# Fitting a minibinder to a DUF1659 protein

The surface covered by this minibinder spanned a strand, a helix and the neighbouring loops of its target, a DUF1659 domain-containing protein from Bacillaceae. Nothing here was measured: all structures and outcomes were predicted by computation.

Target sequence: MANELLTSSNLKLVFESGLDEKGNMTFKTKSFGNIKTDVTADQLMSVAQSLASLQQLTLSSVKRTDVSDVLENE

Starting binder, 76 residues: MSKKELIKLAEELAKALGFLSARVDENDDNTITIYFINNKSSEGYVSFELEVGDIDEIIKKLKKAAKIAKKYFISI

Computed backbone of the complex, before any changes:
Amino acid sequence: MANELLTSSNLKLVFESGLDEKGNMTFKTKSFGNIKTDVTADQLMSVAQSLASLQQLTLSSVKRTDVSDVLENE
Amino acid sequence: MSKKELIKLAEELAKALGFLSARVDENDDNTITIYFINNKSSEGYVSFELEVGDIDEIIKKLKKAAKIAKKYFISI
Repeated sequence: MANELLTSSNLKLVFESGLDEKGNMTFKTKSFGNIKTDVTADQLMSVAQSLASLQQLTLSSVKRTDVSDVLENE
Repeated sequence: MSKKELIKLAEELAKALGFLSARVDENDDNTITIYFINNKSSEGYVSFELEVGDIDEIIKKLKKAAKIAKKYFISI
């Protein structure tokens, strides 16, 4: 039998970065590792908004990337 | 409020987010750039660029961000 163990979580903030030469919106991503694995979506949004307040680009999305170990239980 | 206080708070936030240090650069266009630096990571820096309008507001934002980061990030 195998189990999943969440071992790390990464917060990604995606910002609008202006238009390219064709008029399409471009984006920049800022990544923050080392978030606690038990942080909720509400808490992540609070973190994201606090960090976004340190710059002027529009926050387009907030993403969470998780890494889990897949382990064989004995 | 002084540049020293700004640098101190940027360092505080950087460490709360799990970076080794922070740097604050003054740019030619009336902005500052705050870098969060990880010397051993291939990901390099995370940076923010802010317009210098009211330094007290920037300091307030850094204090709030550091307080929140301490709750939800794993510190080393």

Each variant added mutations to the incumbent, the best binder so far, and was compared with it. Mutated positions always belong to the binder.

## 1. Positions 74 and 76

With I to K at position 74 and I to Q at position 76, predicted affinity rose. Both sat in the binder's tail. K74 kept isoleucine's backbone pairing with target N34 and its packing on N34, I35 and K36, and added hydrogen bonding to N34. Lysine's long stem and polar tip may suit this loop, though Q76, which had no lasting contact, could also have contributed. This variant became the incumbent.

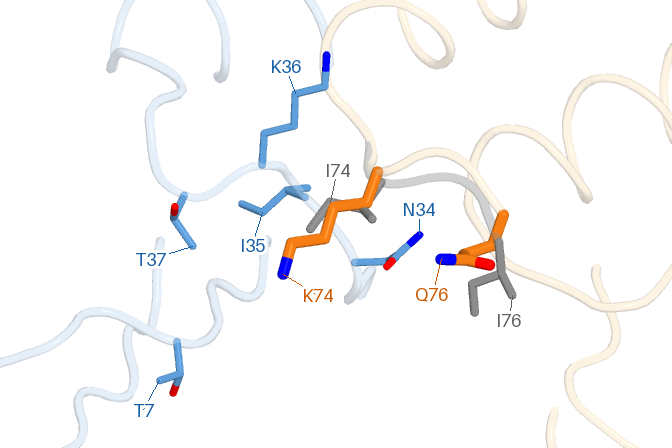
I to K at position 74 and I to Q at position 76 near target N34, I35 and K36, with old side chains gray, new ones orange and target residues blue. Dashes in these pictures mark polar contacts in a single prediction; the description keeps to bonds found in a majority of the models.

## 2. Positions 12, 17 and 46

E to K at position 12, L to R at position 17 and V to N at position 46 made predicted affinity fall sharply. No reliable pose emerged. First-helix L17 had touched target F32 and L51, and third-strand V46 had touched K30 and F32, so polar replacements probably disrupted a greasy patch. E12 had made no steady contact.

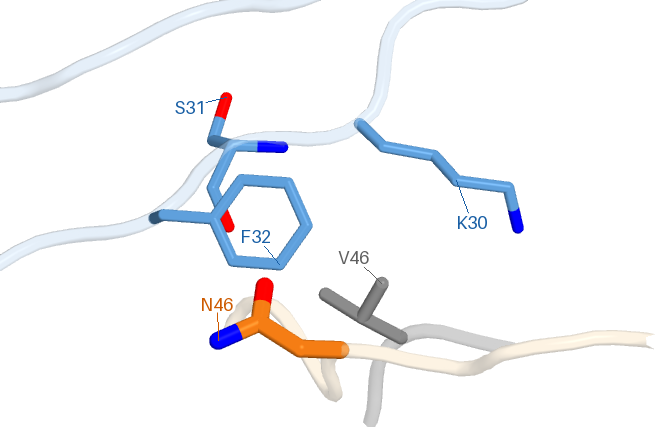
V to N at position 46, with target K30, S31 and F32.

## 3. Positions 65 and 73

A variant with A to K at position 65 and F to W at position 73 was predicted to bind far more weakly. Its placement was uncertain. Second-helix A65 had rested on target S50, while F73 in the tail had nestled against F32 through I35 and V47. Either larger side chain may have overfilled its space.

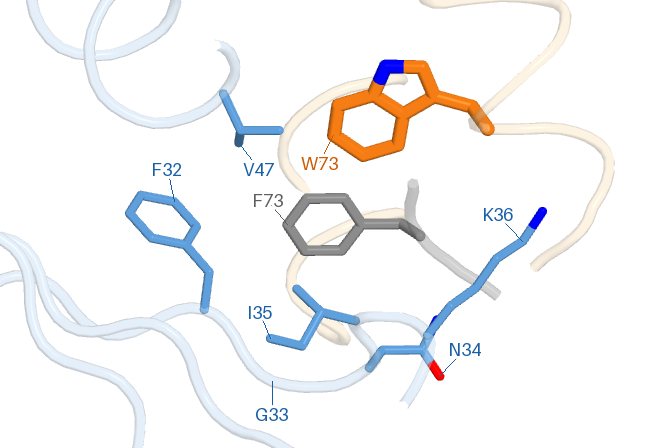
F to W at position 73, overlaid on the earlier pose beside target F32, I35 and V47.

## 4. Positions 41, 48 and 50

Predicted affinity increased with S to G at position 41, F to L at position 48 and L to P at position 50. In the third strand, L48 retained only target L54 from phenylalanine's broad footprint. Loop residue P50 also kept L54, and G41 stayed off the interface. Binder S47 gained a hydrogen bond to target K30, and binder K61 reached L54. A smaller side chain and stiffer loop perhaps improved the seating, although no mutation was isolated. All three were carried forward in the new incumbent.

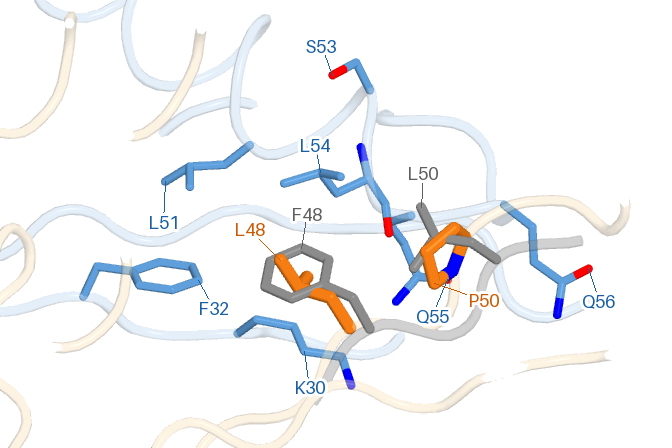
F to L at position 48 and L to P at position 50, with target F32, L51 and L54.

## 5. Positions 47 and 70

Combining S to P at position 47 with K to R at position 70 was expected to reduce affinity greatly. Third-strand P47 kept a backbone hydrogen bond to target K30 but lost the one from serine's side chain. Proline also tends to distort strands. R70 in the second helix only grazed target K36, and binder A65 left target S50.

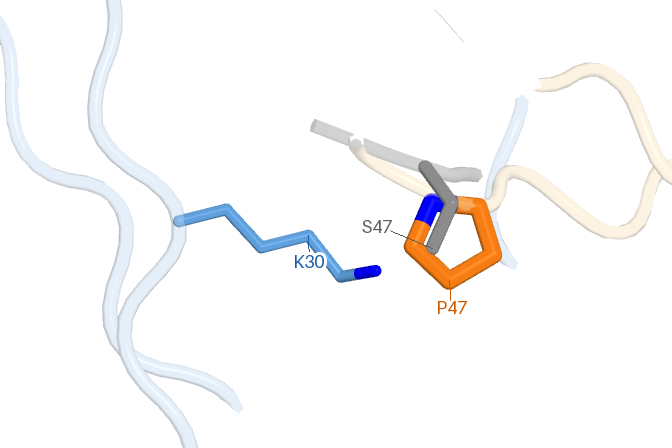
S to P at position 47, with target K30.

## 6. Positions 17, 20 and 46

L to R at position 17, L to Y at position 20 and V to N at position 46 were predicted to be very harmful together. R17 bonded to the backbone of target S31 and kept F32, but lost L51. N46 only brushed target K30, and first-strand Y20 made no steady contact. Binder L13, F19 and L48 also lost packing, suggesting that a hydrogen bond could not replace a hydrophobic cluster.

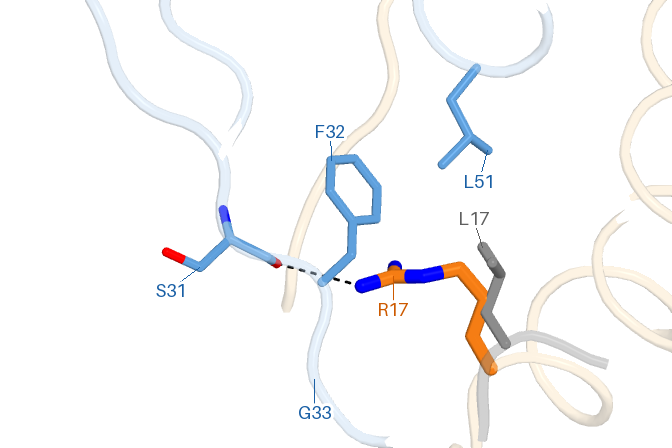
L to R at position 17, with target S31, F32 and L51.

## 7. Positions 62, 68 and 74

Predicted affinity fell steeply after L to I at position 62, I to D at position 68 and K to I at position 74. The pose was unresolved. Second-helix L62 and I68 had covered target L54 and V47 respectively, and burying aspartate there would probably be costly. The reversion at 74 also removed a side chain that, in the incumbent, bonded to the backbone of target T7.

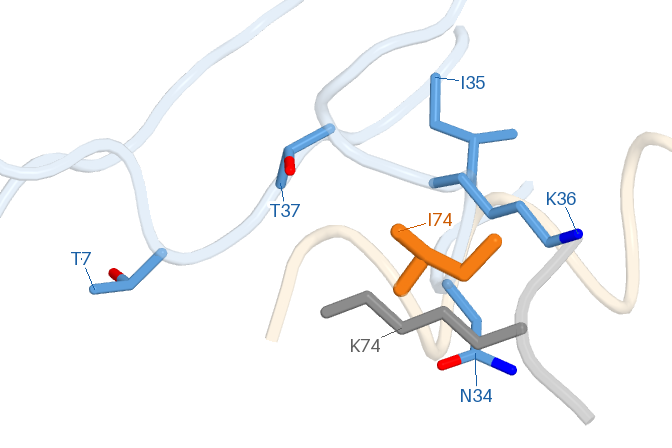
K to I at position 74, overlaid on the earlier pose near target T7, N34 and K36.

## 8. Positions 17, 72 and 74

With L to Q at position 17, Y to K at position 72 and K to L at position 74, the binder was predicted to bind more weakly. It adopted another pose, with Q17 bonding to the backbone of target G33 and touching N34 and I35. Second-helix Y72 had paired with target K36 and covered V39, Q43 and V47. Neither K72 nor L74 held the target, so an anchor had apparently slipped.

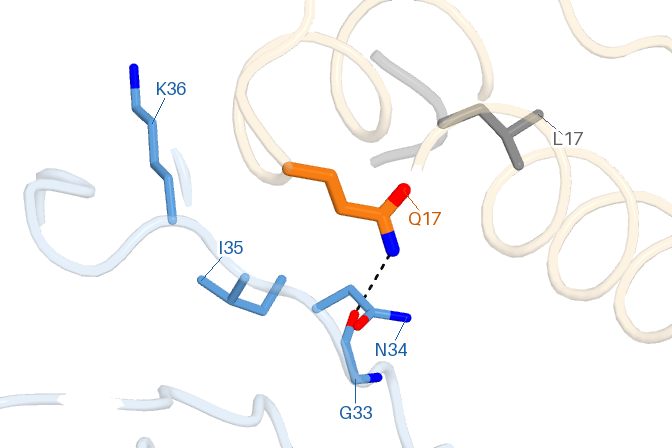
L to Q at position 17 near target G33, N34 and I35, with the old binder overlaid on the new pose.

## 9. Positions 49, 52 and 60

E to D at position 49, V to I at position 52 and K to R at position 60 brought a large decrease in predicted affinity. In the loop after the third strand, D49 touched target Q56 but lost glutamate's backbone pairing with it. I52 skimmed Q56, and second-helix R60 stayed clear. Despite new hydrogen bonds to target S50 and S53, binder S47 and P50 lost contacts, suggesting that these conservative swaps had displaced the loop.

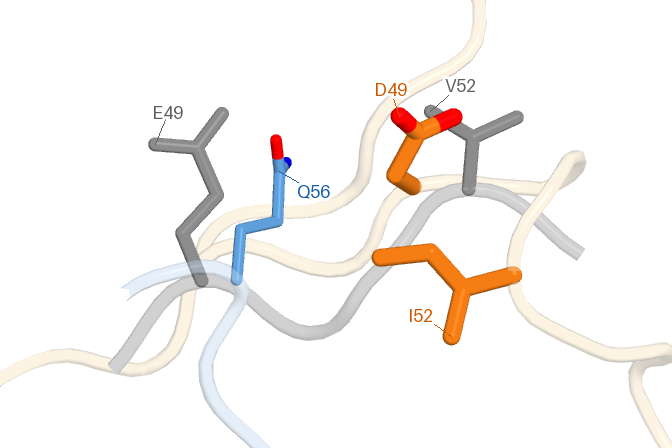
E to D at position 49 and V to I at position 52 near target Q56, with the old binder overlaid on the new pose.

## 10. Positions 17, 48 and 73

The combination of L to R at position 17, L to Y at position 48 and F to L at position 73 was expected to reduce affinity severely. No dependable pose was found. Plausible causes included charge near target L51, a polar ring beside L54 and a smaller side chain against F32 and V47.

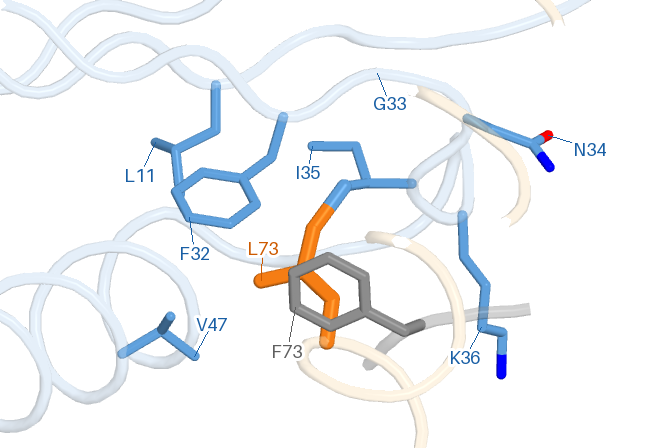
F to L at position 73, with target F32, I35 and V47.

## 11. Positions 46, 50 and 73

For V to D at position 46, P to L at position 50 and F to Y at position 73, predicted affinity dropped a long way. D46 formed a salt bridge with target K30 but abandoned F32, while L50 still touched L54. Y73 lost target V47, perhaps because its hydroxyl fitted poorly among nonpolar groups. The new charge pair evidently did not offset the losses.

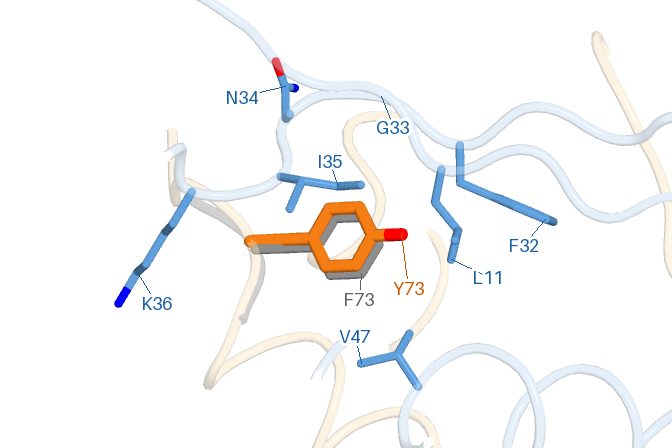
F to Y at position 73, with target F32, I35 and V47.

## 12. Positions 46, 49 and 58

Predicted affinity decreased with V to T at position 46, E to D at position 49 and I to T at position 58. Though shaped like valine, the more polar T46 held neither target K30 nor F32. D49 again lacked backbone pairing with target Q56, and second-helix T58 gave up a faint touch on L54.

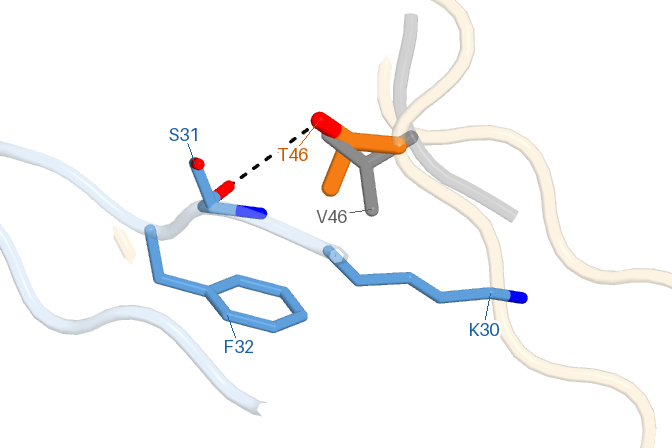
V to T at position 46, with target K30, S31 and F32.

## 13. Positions 12 and 47

Pairing E to K at position 12 with S to P at position 47 was predicted to be highly harmful. Position 12 had no steady contact before or after, while P47 again lacked serine's side-chain bond to target K30. Binder E51 and A65 lost packing too. The repeat cast suspicion on proline, though it was never tested alone.

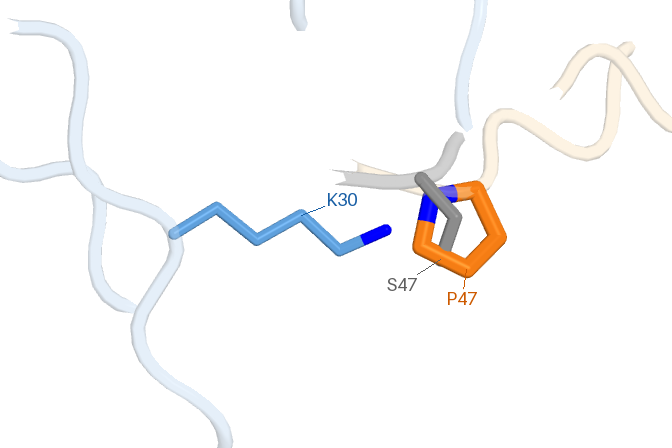
S to P at position 47, beside target K30.

## 14. Positions 47, 61 and 74

S to F at position 47, K to L at position 61 and K to N at position 74 gave a variant predicted to bind much more weakly. F47 traded hydrogen bonds to target K30 for glancing contacts, and neighbouring V46 lost its packing. Second-helix L61 kept target S53 but not L54. N74 still paired with target N34 but missed T7 and I35, possibly for lack of reach.

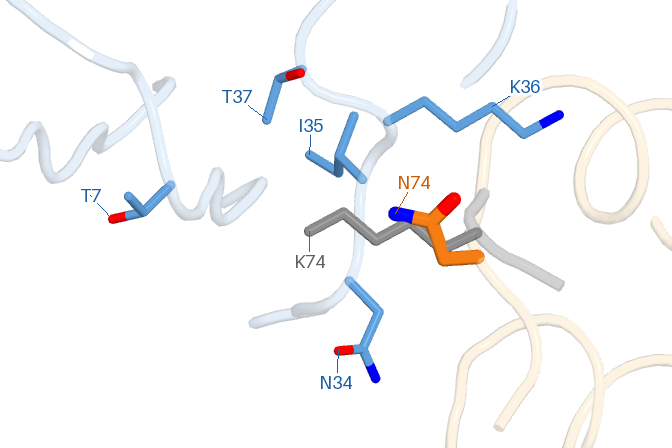
K to N at position 74, with target T7, N34 and K36.

## 15. Positions 17 and 71

After L to R at position 17 and K to L at position 71, predicted affinity fell heavily. The complex had no trustworthy pose. Second-helix K71 had bonded to target K36 through its backbone, which leucine could also do, so the charge introduced near target F32 and L51 seemed the likelier cause.

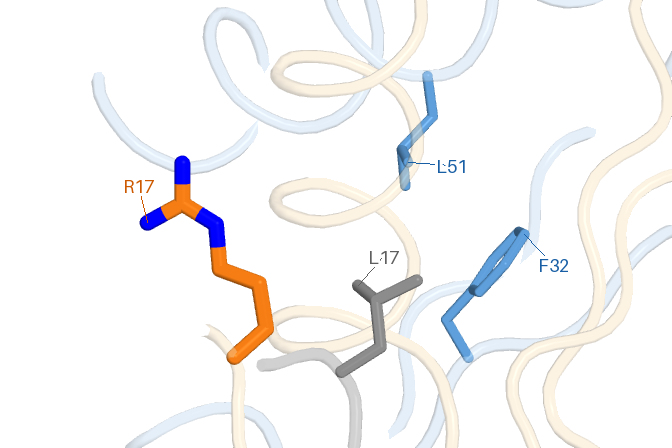
L to R at position 17, overlaid on the earlier pose beside target F32 and L51.

## 16. Positions 18, 68 and 73

Together, G to H at position 18, I to N at position 68 and F to N at position 73 were expected to reduce affinity drastically. The binder could not be placed with confidence. Loop residue G18 had lain just against target N34, perhaps leaving little room, and both asparagines removed hydrophobic cover from target V47.

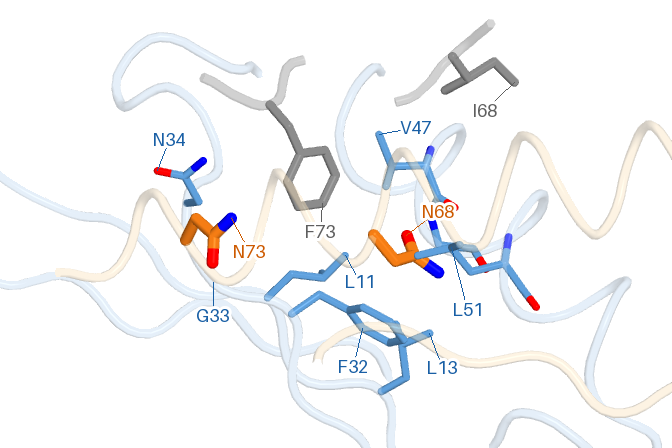
F to N at position 73 and I to N at position 68, overlaid on the earlier pose near target F32, V47 and L51.

## 17. Positions 18, 48 and 62

A large fall in predicted affinity followed G to A at position 18, L to I at position 48 and L to M at position 62. A18 just reached target K36, while I48, M62 and the unchanged P50 all lost target L54. Since the replacements were hydrophobic, shape probably mattered as well as greasiness.

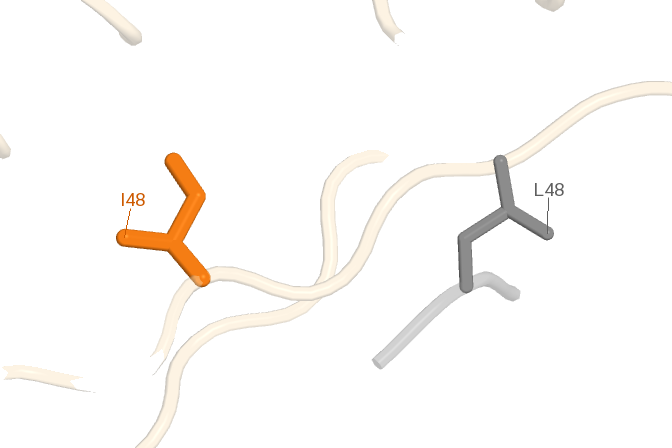
L to I at position 48, with the old binder overlaid on the new pose and no target residue close enough to draw.

## 18. Positions 17 and 68

L to Y at position 17 with I to M at position 68 was predicted to be harmful. In a changed pose, Y17 lay on target N34 and I35 rather than F32 and L51, and M68 no longer met V47. The ring may have been too bulky for leucine's site.

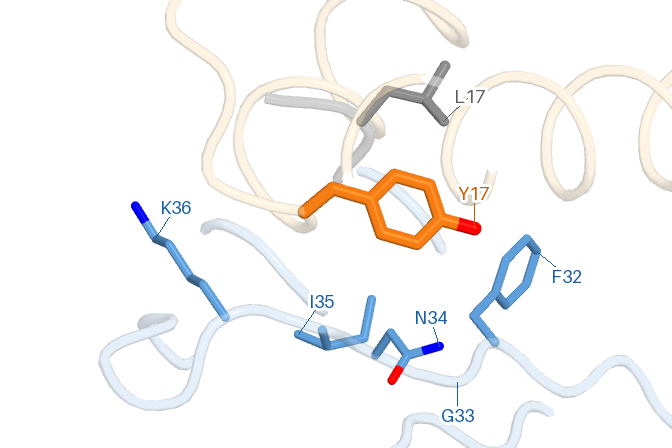
L to Y at position 17 near target F32, N34 and I35, with the old binder overlaid on the new pose.

## 19. Positions 49 and 73

Predicted affinity decreased greatly with E to K at position 49 and F to G at position 73. The binder sat differently, and neither new residue engaged the target. Losing both the backbone pairing with target Q56 and the ring beside F32 and V47 probably loosened opposite ends of the interface.

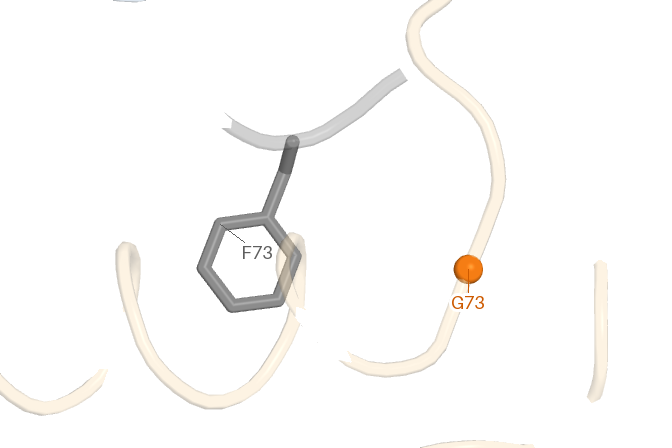
F to G at position 73, with the old binder overlaid on the new pose and no target residue within drawing range.

## What the predictions favor

The best design was variant 4, which included the mutations of variant 1. Its interface was modelled with confidence, and it was predicted to bind far more tightly than the start.

Final binder: MSKKELIKLAEELAKALGFLSARVDENDDNTITIYFINNKGSEGYVSLEPEVGDIDEIIKKLKKAAKIAKKYFKSQ

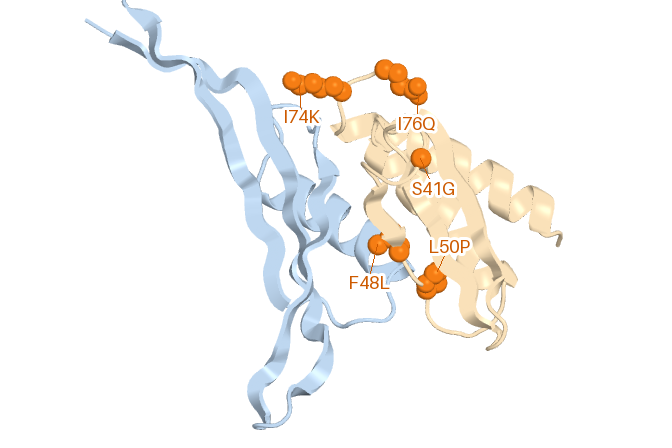
The final complex, with the target pale blue, the binder pale orange and side chains that differ from the start as orange spheres.

Because mutations came in groups, preferences at single positions remained inferences. The predictions favored well-fitted hydrophobic cover: binder L17, F19, V46 and F73 on target F32; L13 and L17 on L51; I68, Y72 and F73 on V47; and L48, P50 and L62 on L54.

Around that core, they favored hydrogen bonds: a small hydroxyl at binder S47 for target K30, E49 for backbone pairing with Q56, and the backbones of K71, Y72 and K74 along N34 to K36, with lysine's long side chain reaching T7.

The predictions argued against polar or charged residues at binder positions 17, 46 and 68, proline or a bulky ring at 47, and every replacement tried for F73. Even similar side chains around target L54 and Q56 accompanied weaker predicted binding, and new polar contacts did not rescue variants that lost their packing.